# Fitting a nanobody to an HPt domain

The surface this nanobody covers is mostly helical, with aromatic and aliphatic side chains lying among charged and polar ones. It belongs to an HPt domain-containing protein from Eubacteriales. Every structure and binding effect here is a computational prediction, with no experimental measurement behind it.

Target sequence: MTIQECYEKMGGNFEEVIRRLRKEDFVKKFLVKFPDDPSYGELVESMDKGDVEVGFRAAHTLKGVCQNLGLERLFKSSNEVTEALRSGDKDKASTYMPQVKEDYKVTVDAINEFINNGE

Starting nanobody: EVQLVESGGGLVQAGGSLRLSCVASGIDVEEYFMAWYRQPPGNERDWVATIFRGVGVYADSVKGRFTVSRDNAKNTLYLQMNSLEPEDTATYYCWDDFEYIWGQGTLVTVSS

Predicted complex (target, then binder):
């Protein structure tokens, strides 16, 4: 599995991230660390507890990490949650959480496959 | 507002070491790609190193001699420069990849 195929499976933007990071080896080095990022877990936990302020910070961080790593699919869904929480609309944010969870799973599954079977 | 302030530059003899600091405000340095660039006198700005969430990558010309790091409590990036040579003489800039903000720069002069 190539890094480009990994980005395609997770709906990412490889061309943007390779332009930023210059080399595939650099992209790989940063990408493989994404599953270790705590912001997704913090988002899910805080939304389950109804903690809107912690949820906003977690969503904003997740969105930022996705934007930086070119994780376009998960970026878009995490951005919807971030903007809903920014406006104080926790019910709207909750309606986006199923999409965030699906996109996170698609993203992490692709990255883990790359870690196990990648070039 | 985002601000980046570099410091720690100065005159150092070849073979010496120097640590540069970049204090950020308005962003958390851990959340974004942050970079060091340098501009030798009369030349273009060259990429030196990039850091994101504890992982650093380096230009070939500095790999093994320079280390980029951060202190999240102080919201500060560091560039540890070892085994300095006259060719490392440049103004060094901290850079924010998200907002595309530059610091004012800090001059490093390496004498033979």
């Amino acid at each position: 599995m190539t890094i480009q195929e990994c980005y395609e499976k997770m709906g990412g933007n490889f061309e943007e991230v390779i332009r930023r990071l210059r080399k595939e080896d650099f992209v790989k080095k940063f990408l493989v660390k994404f599953p270790d990022d705590p912001s997704y877990g913090e988002l899910v936990e805080s939304m389950d507890k109804g903690d809107v302020e912690v949820g906003f910070r977690a969503a904003h961080t997740l969105k930022g990490v996705c934007q930086n790593l070119g994780l376009e699919r998960l970026f878009k869904s995490s951005n919807e949650v971030t903007e809903a929480l920014r406006s104080g609309d926790k019910d709207k944010a909750s309606t986006y959480m199923p999409q965030v969870k699906e996109d996170y799973k698609v993203t992490v599954d692709a990255i883990n496959e790359f870690i196990n079977n990648g070039e | 507002e985002v601000q980046l302030v570099e410091s720690g530059g100065g005159l150092v003899q070849a073979g010496g070491s120097l640590r540069l600091s970049c204090v950020a405000s308005g962003i958390d340095v851990e959340e974004y790609f942050m970079a060091w660039y340098r501009q030798p006198p009369g030349n273009e700005r060259d990429w030196v190193a990039t850091i994101f969430r504890g992982v650093g990558v380096y230009a070939d010309s500095v790999k093994g001699r320079f280390t980029v790091s951060r202190d999240n409590a102080k919201n500060t990036l560091y560039l540890q420069m070892n085994s300095l040579e006259p060719e490392d003489t440049a103004t060094y800039y901290c850079w924010d990849d998200f907002e595309y903000i530059w610091g004012q720069g800090t001059l490093v002069t390496v004498s033979s």

Numbering runs sequentially along each chain, rather than following an antibody scheme. All substitutions are in the nanobody, and each variant is built on and compared with the running best, initially the starting design.

## p.Val57Tyr

Q: What does a large aromatic do at this CDR2 position?

A: It is predicted to weaken binding. Val57 rests against target Phe26 and Phe30, whereas the tyrosine variant has no reliable pose. The ring may be too bulky here.

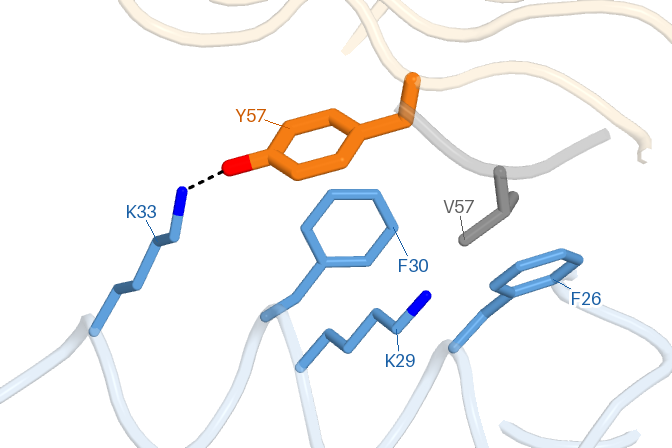
Close-up of p.Val57Tyr near target Phe26 and Phe30, with the old side chain gray, the new one orange and target residues blue. These views use one predicted model apiece and draw its polar contacts as dashes; the discussion ignores those that don't recur across predictions.

## p.Arg53Asn/p.Asp97Asn

Q: What if two charged residues, in CDR2 and CDR3, become neutral?

A: Predicted affinity falls. Arg53 forms a salt bridge with target Asp37, and Asp97 with target Arg20. Asparagine can make neither, which may explain why the placement becomes uncertain.

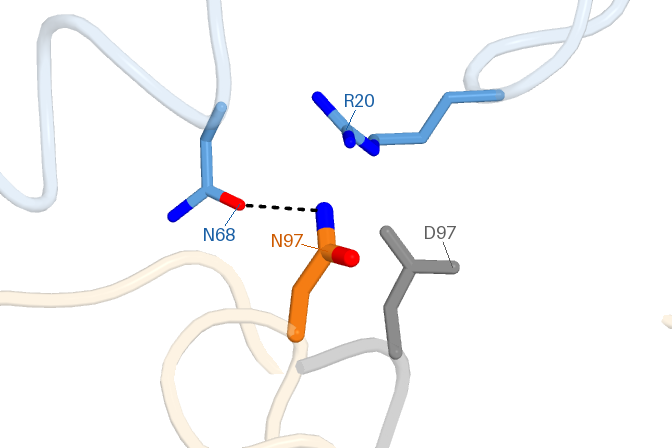
The p.Asp97Asn substitution beside target Arg20 and Asn68.

## p.Glu31Tyr/p.Val57Asp

Q: How does CDR1 losing an acid while CDR2 gains one play out?

A: The pair is predicted to weaken binding, and no dependable pose emerges. Glu31's backbone hydrogen bond to target Asn68 need not depend on its side chain, so the likelier problem is a charge replacing Val57 against the target's phenylalanines.

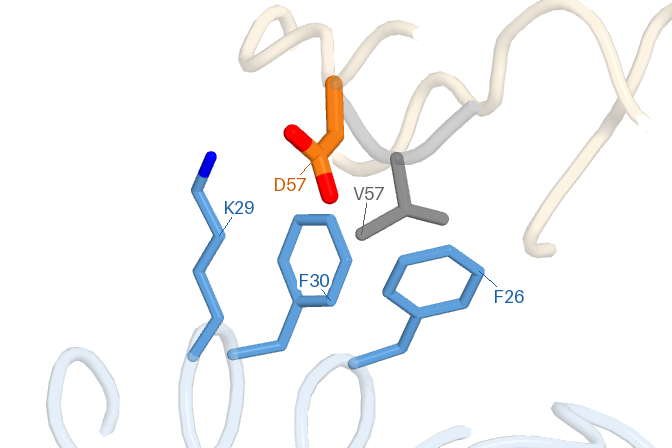
Target Phe26, Lys29 and Phe30 around p.Val57Asp.

## p.Phe52Tyr/p.Arg53Pro/p.Val55Pro

Q: How does CDR2 respond to a hydroxyl and two prolines?

A: Predicted affinity drops, with no clear binding mode. Phe52 ordinarily nestles among target Phe30, Val65, Asn68 and Leu69, and Val55 meets target Lys29, Phe30 and Lys33. Prolines could distort this loop, besides removing Arg53's salt bridge.

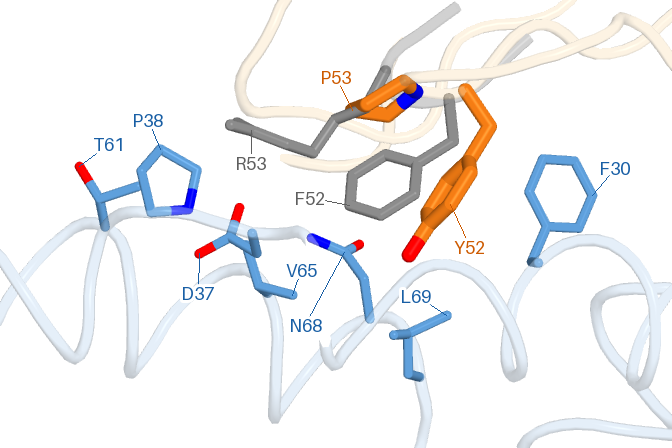
The p.Phe52Tyr/p.Arg53Pro substitutions, overlaid on the earlier pose near target Phe30, Asp37 and Val65.

## p.Phe52Leu/p.Asp97Asn/p.Phe98Val

Q: What follows from two smaller hydrophobes and one less charge?

A: Binding is predicted to weaken, and the pose is unresolved. Phe98 has no stable target contact to lose, so suspicion falls on Phe52's ring and Asp97's salt bridge.

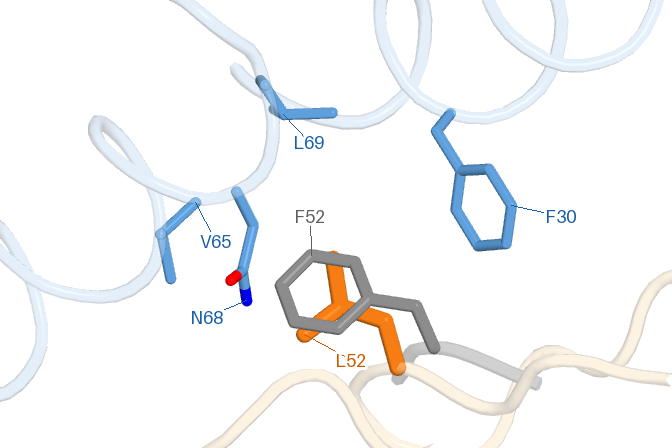
The p.Phe52Leu substitution among target Phe30, Val65, Asn68 and Leu69.

## p.Tyr32Arg/p.Phe52His/p.Phe98Val

Q: What happens when an aromatic changes in each CDR?

A: Predicted affinity falls, without a trustworthy pose. Tyr32 only grazes target His60 and Asn68, but Phe52 occupies a largely nonpolar patch that polar histidine may suit poorly.

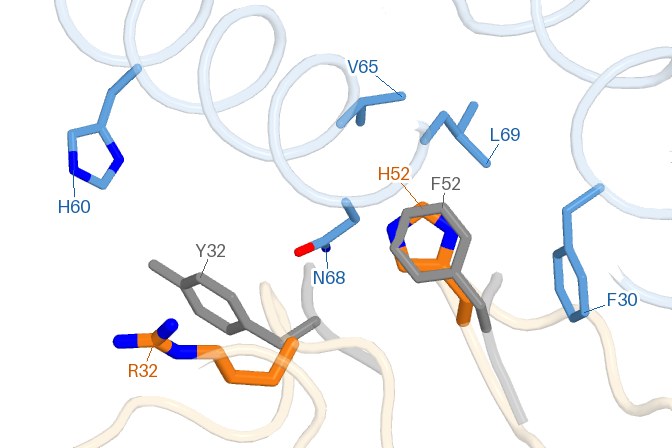
The p.Tyr32Arg/p.Phe52His substitutions with target Phe30, His60 and Asn68.

## p.Asp28Ile/p.Phe33Ile/p.Phe98Val

Q: How do three branched side chains in CDR1 and CDR3 fare?

A: They are predicted to strengthen binding, and this variant becomes the running best. Phe33 touched target Arg20, Leu21, Phe30 and Asn68, while Ile33 keeps only Arg20 and Leu21. Positions 28 and 98 have no lasting contact before or after.

The nanobody shifts: Phe52 gains target Leu21 and Phe26 but leaves Leu69, and Arg53 reaches target Phe30. A smaller residue 33 may permit this reseating, though no substitution is isolated.

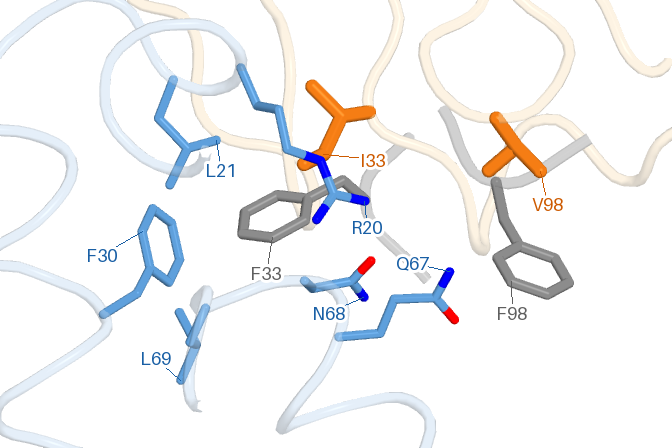
The p.Phe33Ile/p.Phe98Val substitutions near target Arg20, Leu21 and Asn68.

## p.Val55Thr/p.Val57Asp/p.Asp97Asn

Q: What if both CDR2 valines turn polar and Asp97 turns neutral?

A: Predicted affinity falls sharply. Val55 now lies against target Phe26, Lys29 and Phe30, Val57 against target Lys23 and Phe26, and Asp97 against target Arg20. The variant has no settled pose, plausibly because polar groups cover those rings poorly.

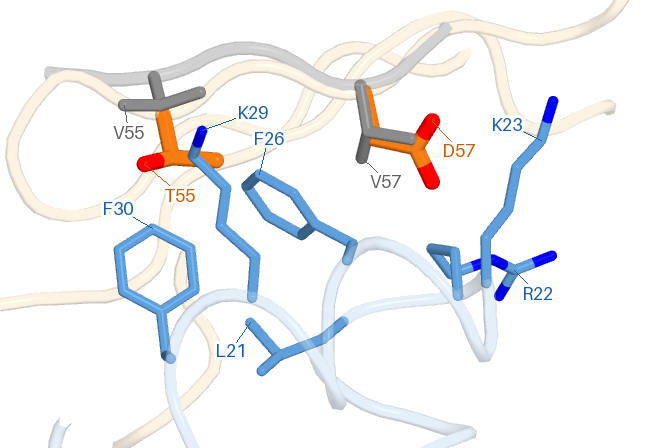
The p.Val55Thr/p.Val57Asp substitutions, overlaid on the earlier pose beside target Phe26 and Phe30.

## p.Phe52Leu

Q: What does leucine alone do at position 52?

A: It is predicted to weaken binding greatly, leaving the placement uncertain. Phe52 spans target Leu21, Phe26, Phe30 and Asn68. Leucine is also hydrophobic, so the ring's size and flat shape probably matter.

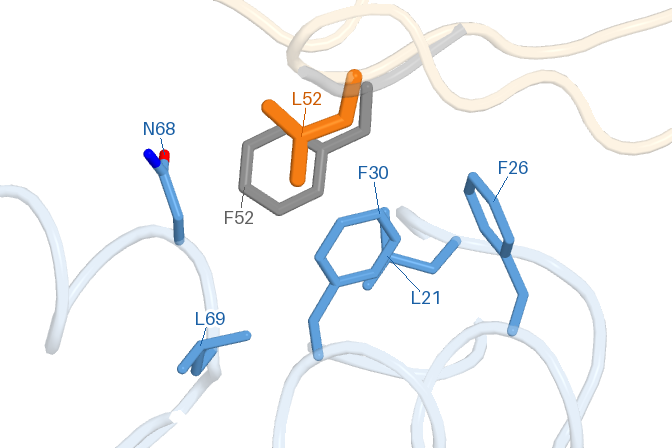
The p.Phe52Leu substitution, overlaid on the earlier pose near target Leu21, Phe26 and Phe30.

## p.Phe52Leu/p.Val55Thr/p.Asp97Asn

Q: What if threonine and asparagine accompany that leucine?

A: Again predicted affinity drops steeply, with no reliable pose. Phe52 and Val55 both cover target Phe26 and Phe30, and losing the binder's ring could alone account for the result.

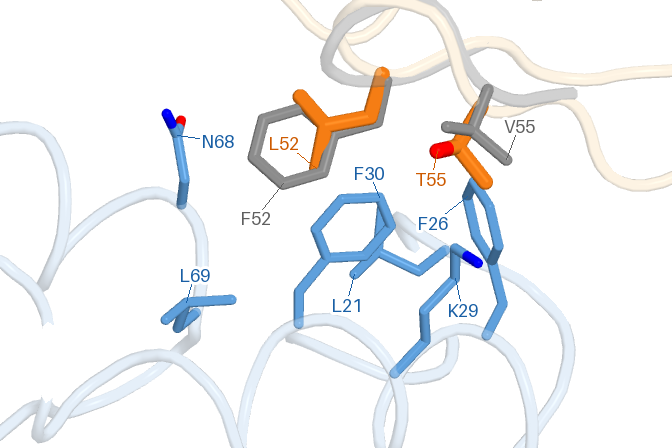
The p.Phe52Leu/p.Val55Thr substitutions, overlaid on the earlier pose by target Phe26 and Phe30.

## p.Phe52Leu/p.Val57Asp

Q: And if the leucine is paired with an aspartate?

A: Binding is predicted to weaken markedly. Both substitutions alter residues that touch target Phe26, and no convincing arrangement replaces that packing.

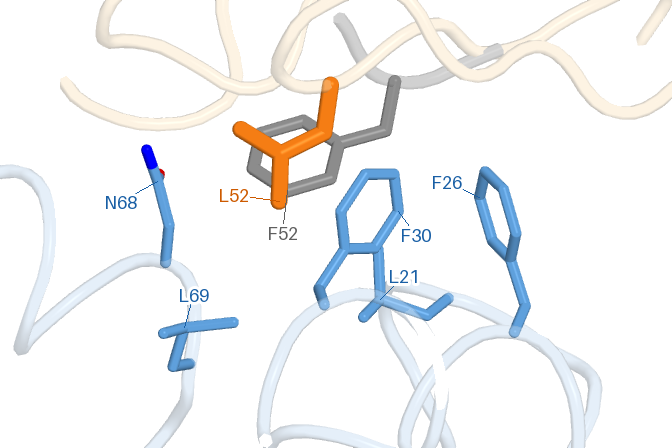
Target Leu21, Phe26 and Phe30 around p.Phe52Leu.

## p.Val57Asp

Q: How does the aspartate behave by itself?

A: Predicted affinity plunges, and the pose is indeterminate. Although Val57 touches positively charged target Lys23, it also covers target Phe26, where shielding a carboxylate from water is probably costly.

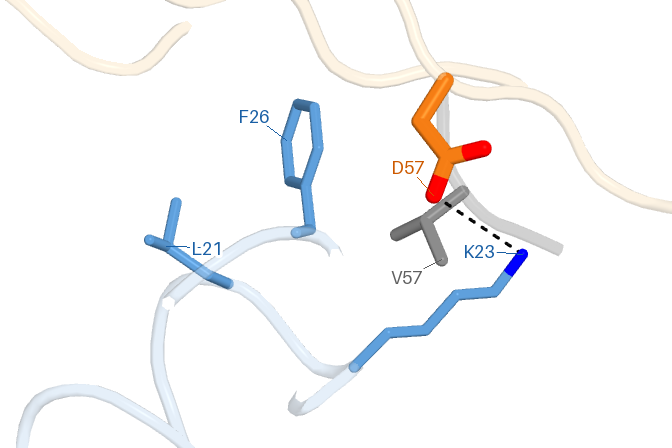
The p.Val57Asp substitution beside target Lys23 and Phe26.

## p.Ile33Val/p.Thr50Ile/p.Arg53Asn

Q: What comes of shortening two side chains and enlarging a third?

A: The combination is predicted to weaken binding severely, with no dependable pose. Ile33 contacts target Arg20 and Leu21, Arg53 contacts target Phe30, and Thr50 just brushes target Arg20 and Arg22. Lost packing or new crowding could be responsible.

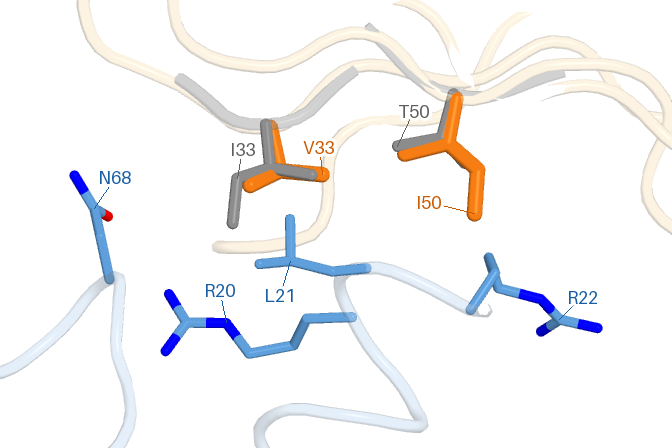
The p.Ile33Val/p.Thr50Ile substitutions, overlaid on the earlier pose near target Arg20, Leu21 and Arg22.

## p.Tyr32Ala

Q: What does trimming this CDR1 tyrosine to a methyl group do?

A: Predicted affinity rises, so Ala32 joins the running best. Neither side chain touches the target consistently, and the contacts do not explain the gain.

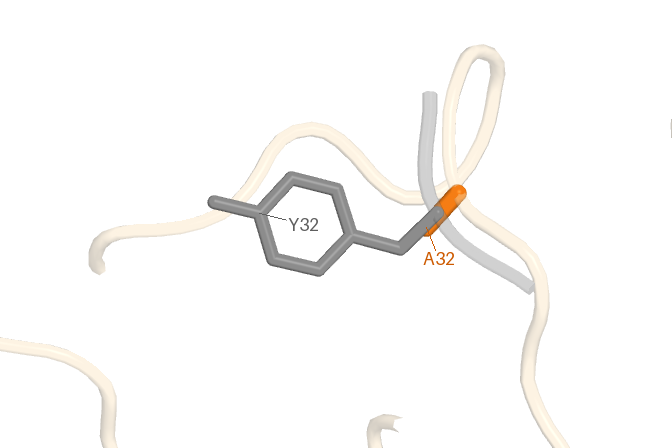
The p.Tyr32Ala substitution, with no target residue close enough to draw.

## p.Phe52Leu/p.Val55Thr/p.Asp97Asn

Q: How does this trio fare with Ala32 in place?

A: It is predicted to weaken binding, though this time a shifted pose emerges. Leu52 touches target Phe30 and Leu69, giving up Leu21, Phe26 and Asn68, while Thr55 retains only Phe30.

Asp97 in the running best forms salt bridges with target Arg19 and Arg20; Asn97 instead hydrogen-bonds to target Asn68, including its backbone. Glu31 also gains a hydrogen bond to target His60. These bonds apparently cannot offset the losses.

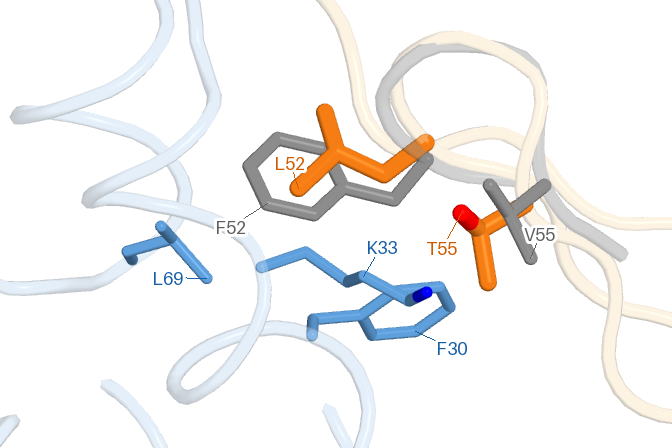
The p.Phe52Leu/p.Val55Thr substitutions near target Phe30 and Leu69, with the old binder overlaid on the new pose.

## p.Phe52Tyr/p.Val55Lys

Q: What if CDR2 gains a hydroxyl and a positive charge?

A: Predicted affinity falls a long way, and the placement is unclear. The hydroxyl may fit badly among Phe52's nonpolar partners, while lysine could be repelled by target Lys29, which Val55 touches.

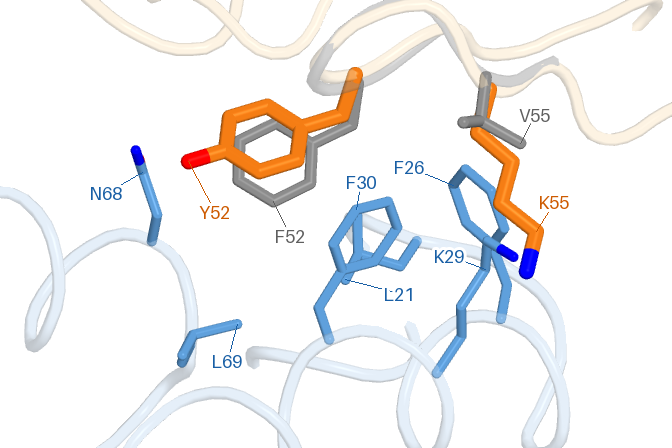
The p.Phe52Tyr/p.Val55Lys substitutions, overlaid on the earlier pose near target Phe26, Lys29 and Phe30.

## p.Val57Met/p.Tyr100Leu

Q: How do methionine in CDR2 and leucine in CDR3 perform?

A: They are predicted to weaken binding substantially. Met57 keeps valine's partners, target Lys23 and Phe26. Leu100 loses tyrosine's packing and hydrogen bond with target Arg19, and Asp97's salt bridge to that arginine disappears too. Giving up these contacts without replacement is a plausible cause.

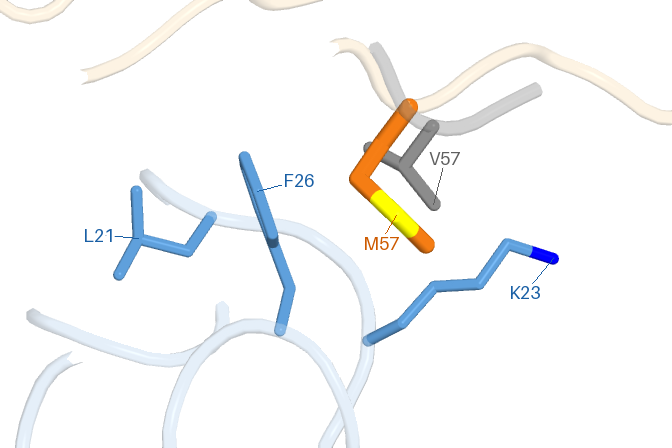
The p.Val57Met substitution beside target Lys23 and Phe26.

## p.Asp97Asn/p.Tyr100Gln

Q: What do two amides in CDR3 do?

A: Predicted affinity rises greatly, making this the running best. Asn97 trades the salt bridges to target Arg19 and Arg20 for hydrogen bonds with target Asn68, including its backbone, and lies against target Arg20 and Leu21. Gln100 packs against target Arg20, where Tyr100 engaged Arg19.

As the pose shifts, Glu31 hydrogen-bonds to target His60, Ile33 reaches target Phe30, and framework Tyr37 and Trp47 release target Arg22. Unlike aspartate, asparagine can donate side-chain hydrogen bonds, which may favor this seating. However, every earlier Asn97 variant had lower predicted affinity, so context matters and neither substitution earns sole credit.

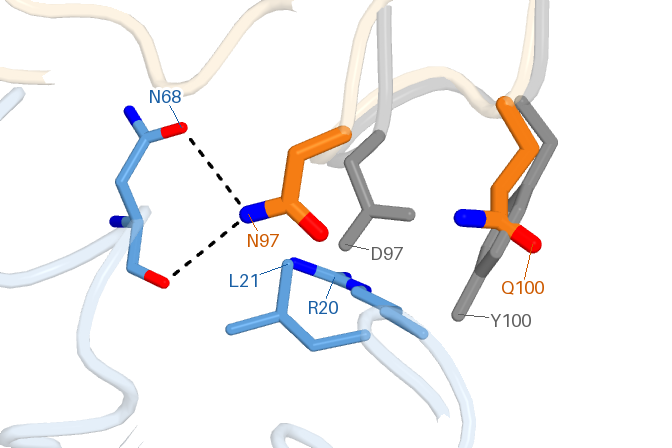
The p.Asp97Asn/p.Tyr100Gln substitutions near target Arg20, Leu21 and Asn68, with the old binder overlaid on the new pose.

## The resulting design

The overall best carries p.Asp28Ile/p.Tyr32Ala/p.Phe33Ile/p.Asp97Asn/p.Phe98Val/p.Tyr100Gln. Its interface is confidently modelled, and its predicted affinity is far above the starting design's.

Final nanobody: EVQLVESGGGLVQAGGSLRLSCVASGIIVEEAIMAWYRQPPGNERDWVATIFRGVGVYADSVKGRFTVSRDNAKNTLYLQMNSLEPEDTATYYCWDNVEQIWGQGTLVTVSS

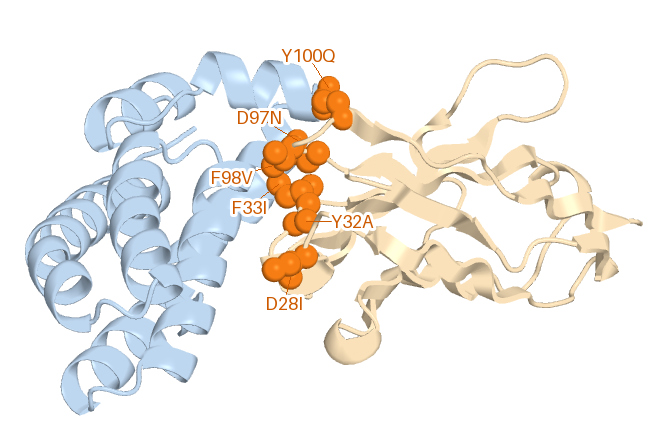
The final complex, with the target pale blue, the binder pale orange and side chains that differ from the start as orange spheres.

## What this target wants

The predictions favor nonpolar cover for target Leu21, Phe26 and Phe30. In the binder, that means phenylalanine at 52 and compact valines at 55 and 57, supported by Ile33, Trp47 and Trp95.

Around that core, they favor matched polar partners: binder Arg53 for target Asp37, Glu31 for target His60, and Asn97 for target Asn68, accompanied by Gln100 against target Arg20. Alanine is preferred to tyrosine at binder position 32.

The predictions argue against leucine at 52 and aspartate or tyrosine at 57, each unfavorable alone. Prolines in CDR2, other replacements at 52 and polar residues at 55 also look risky, though they were tried only in combination.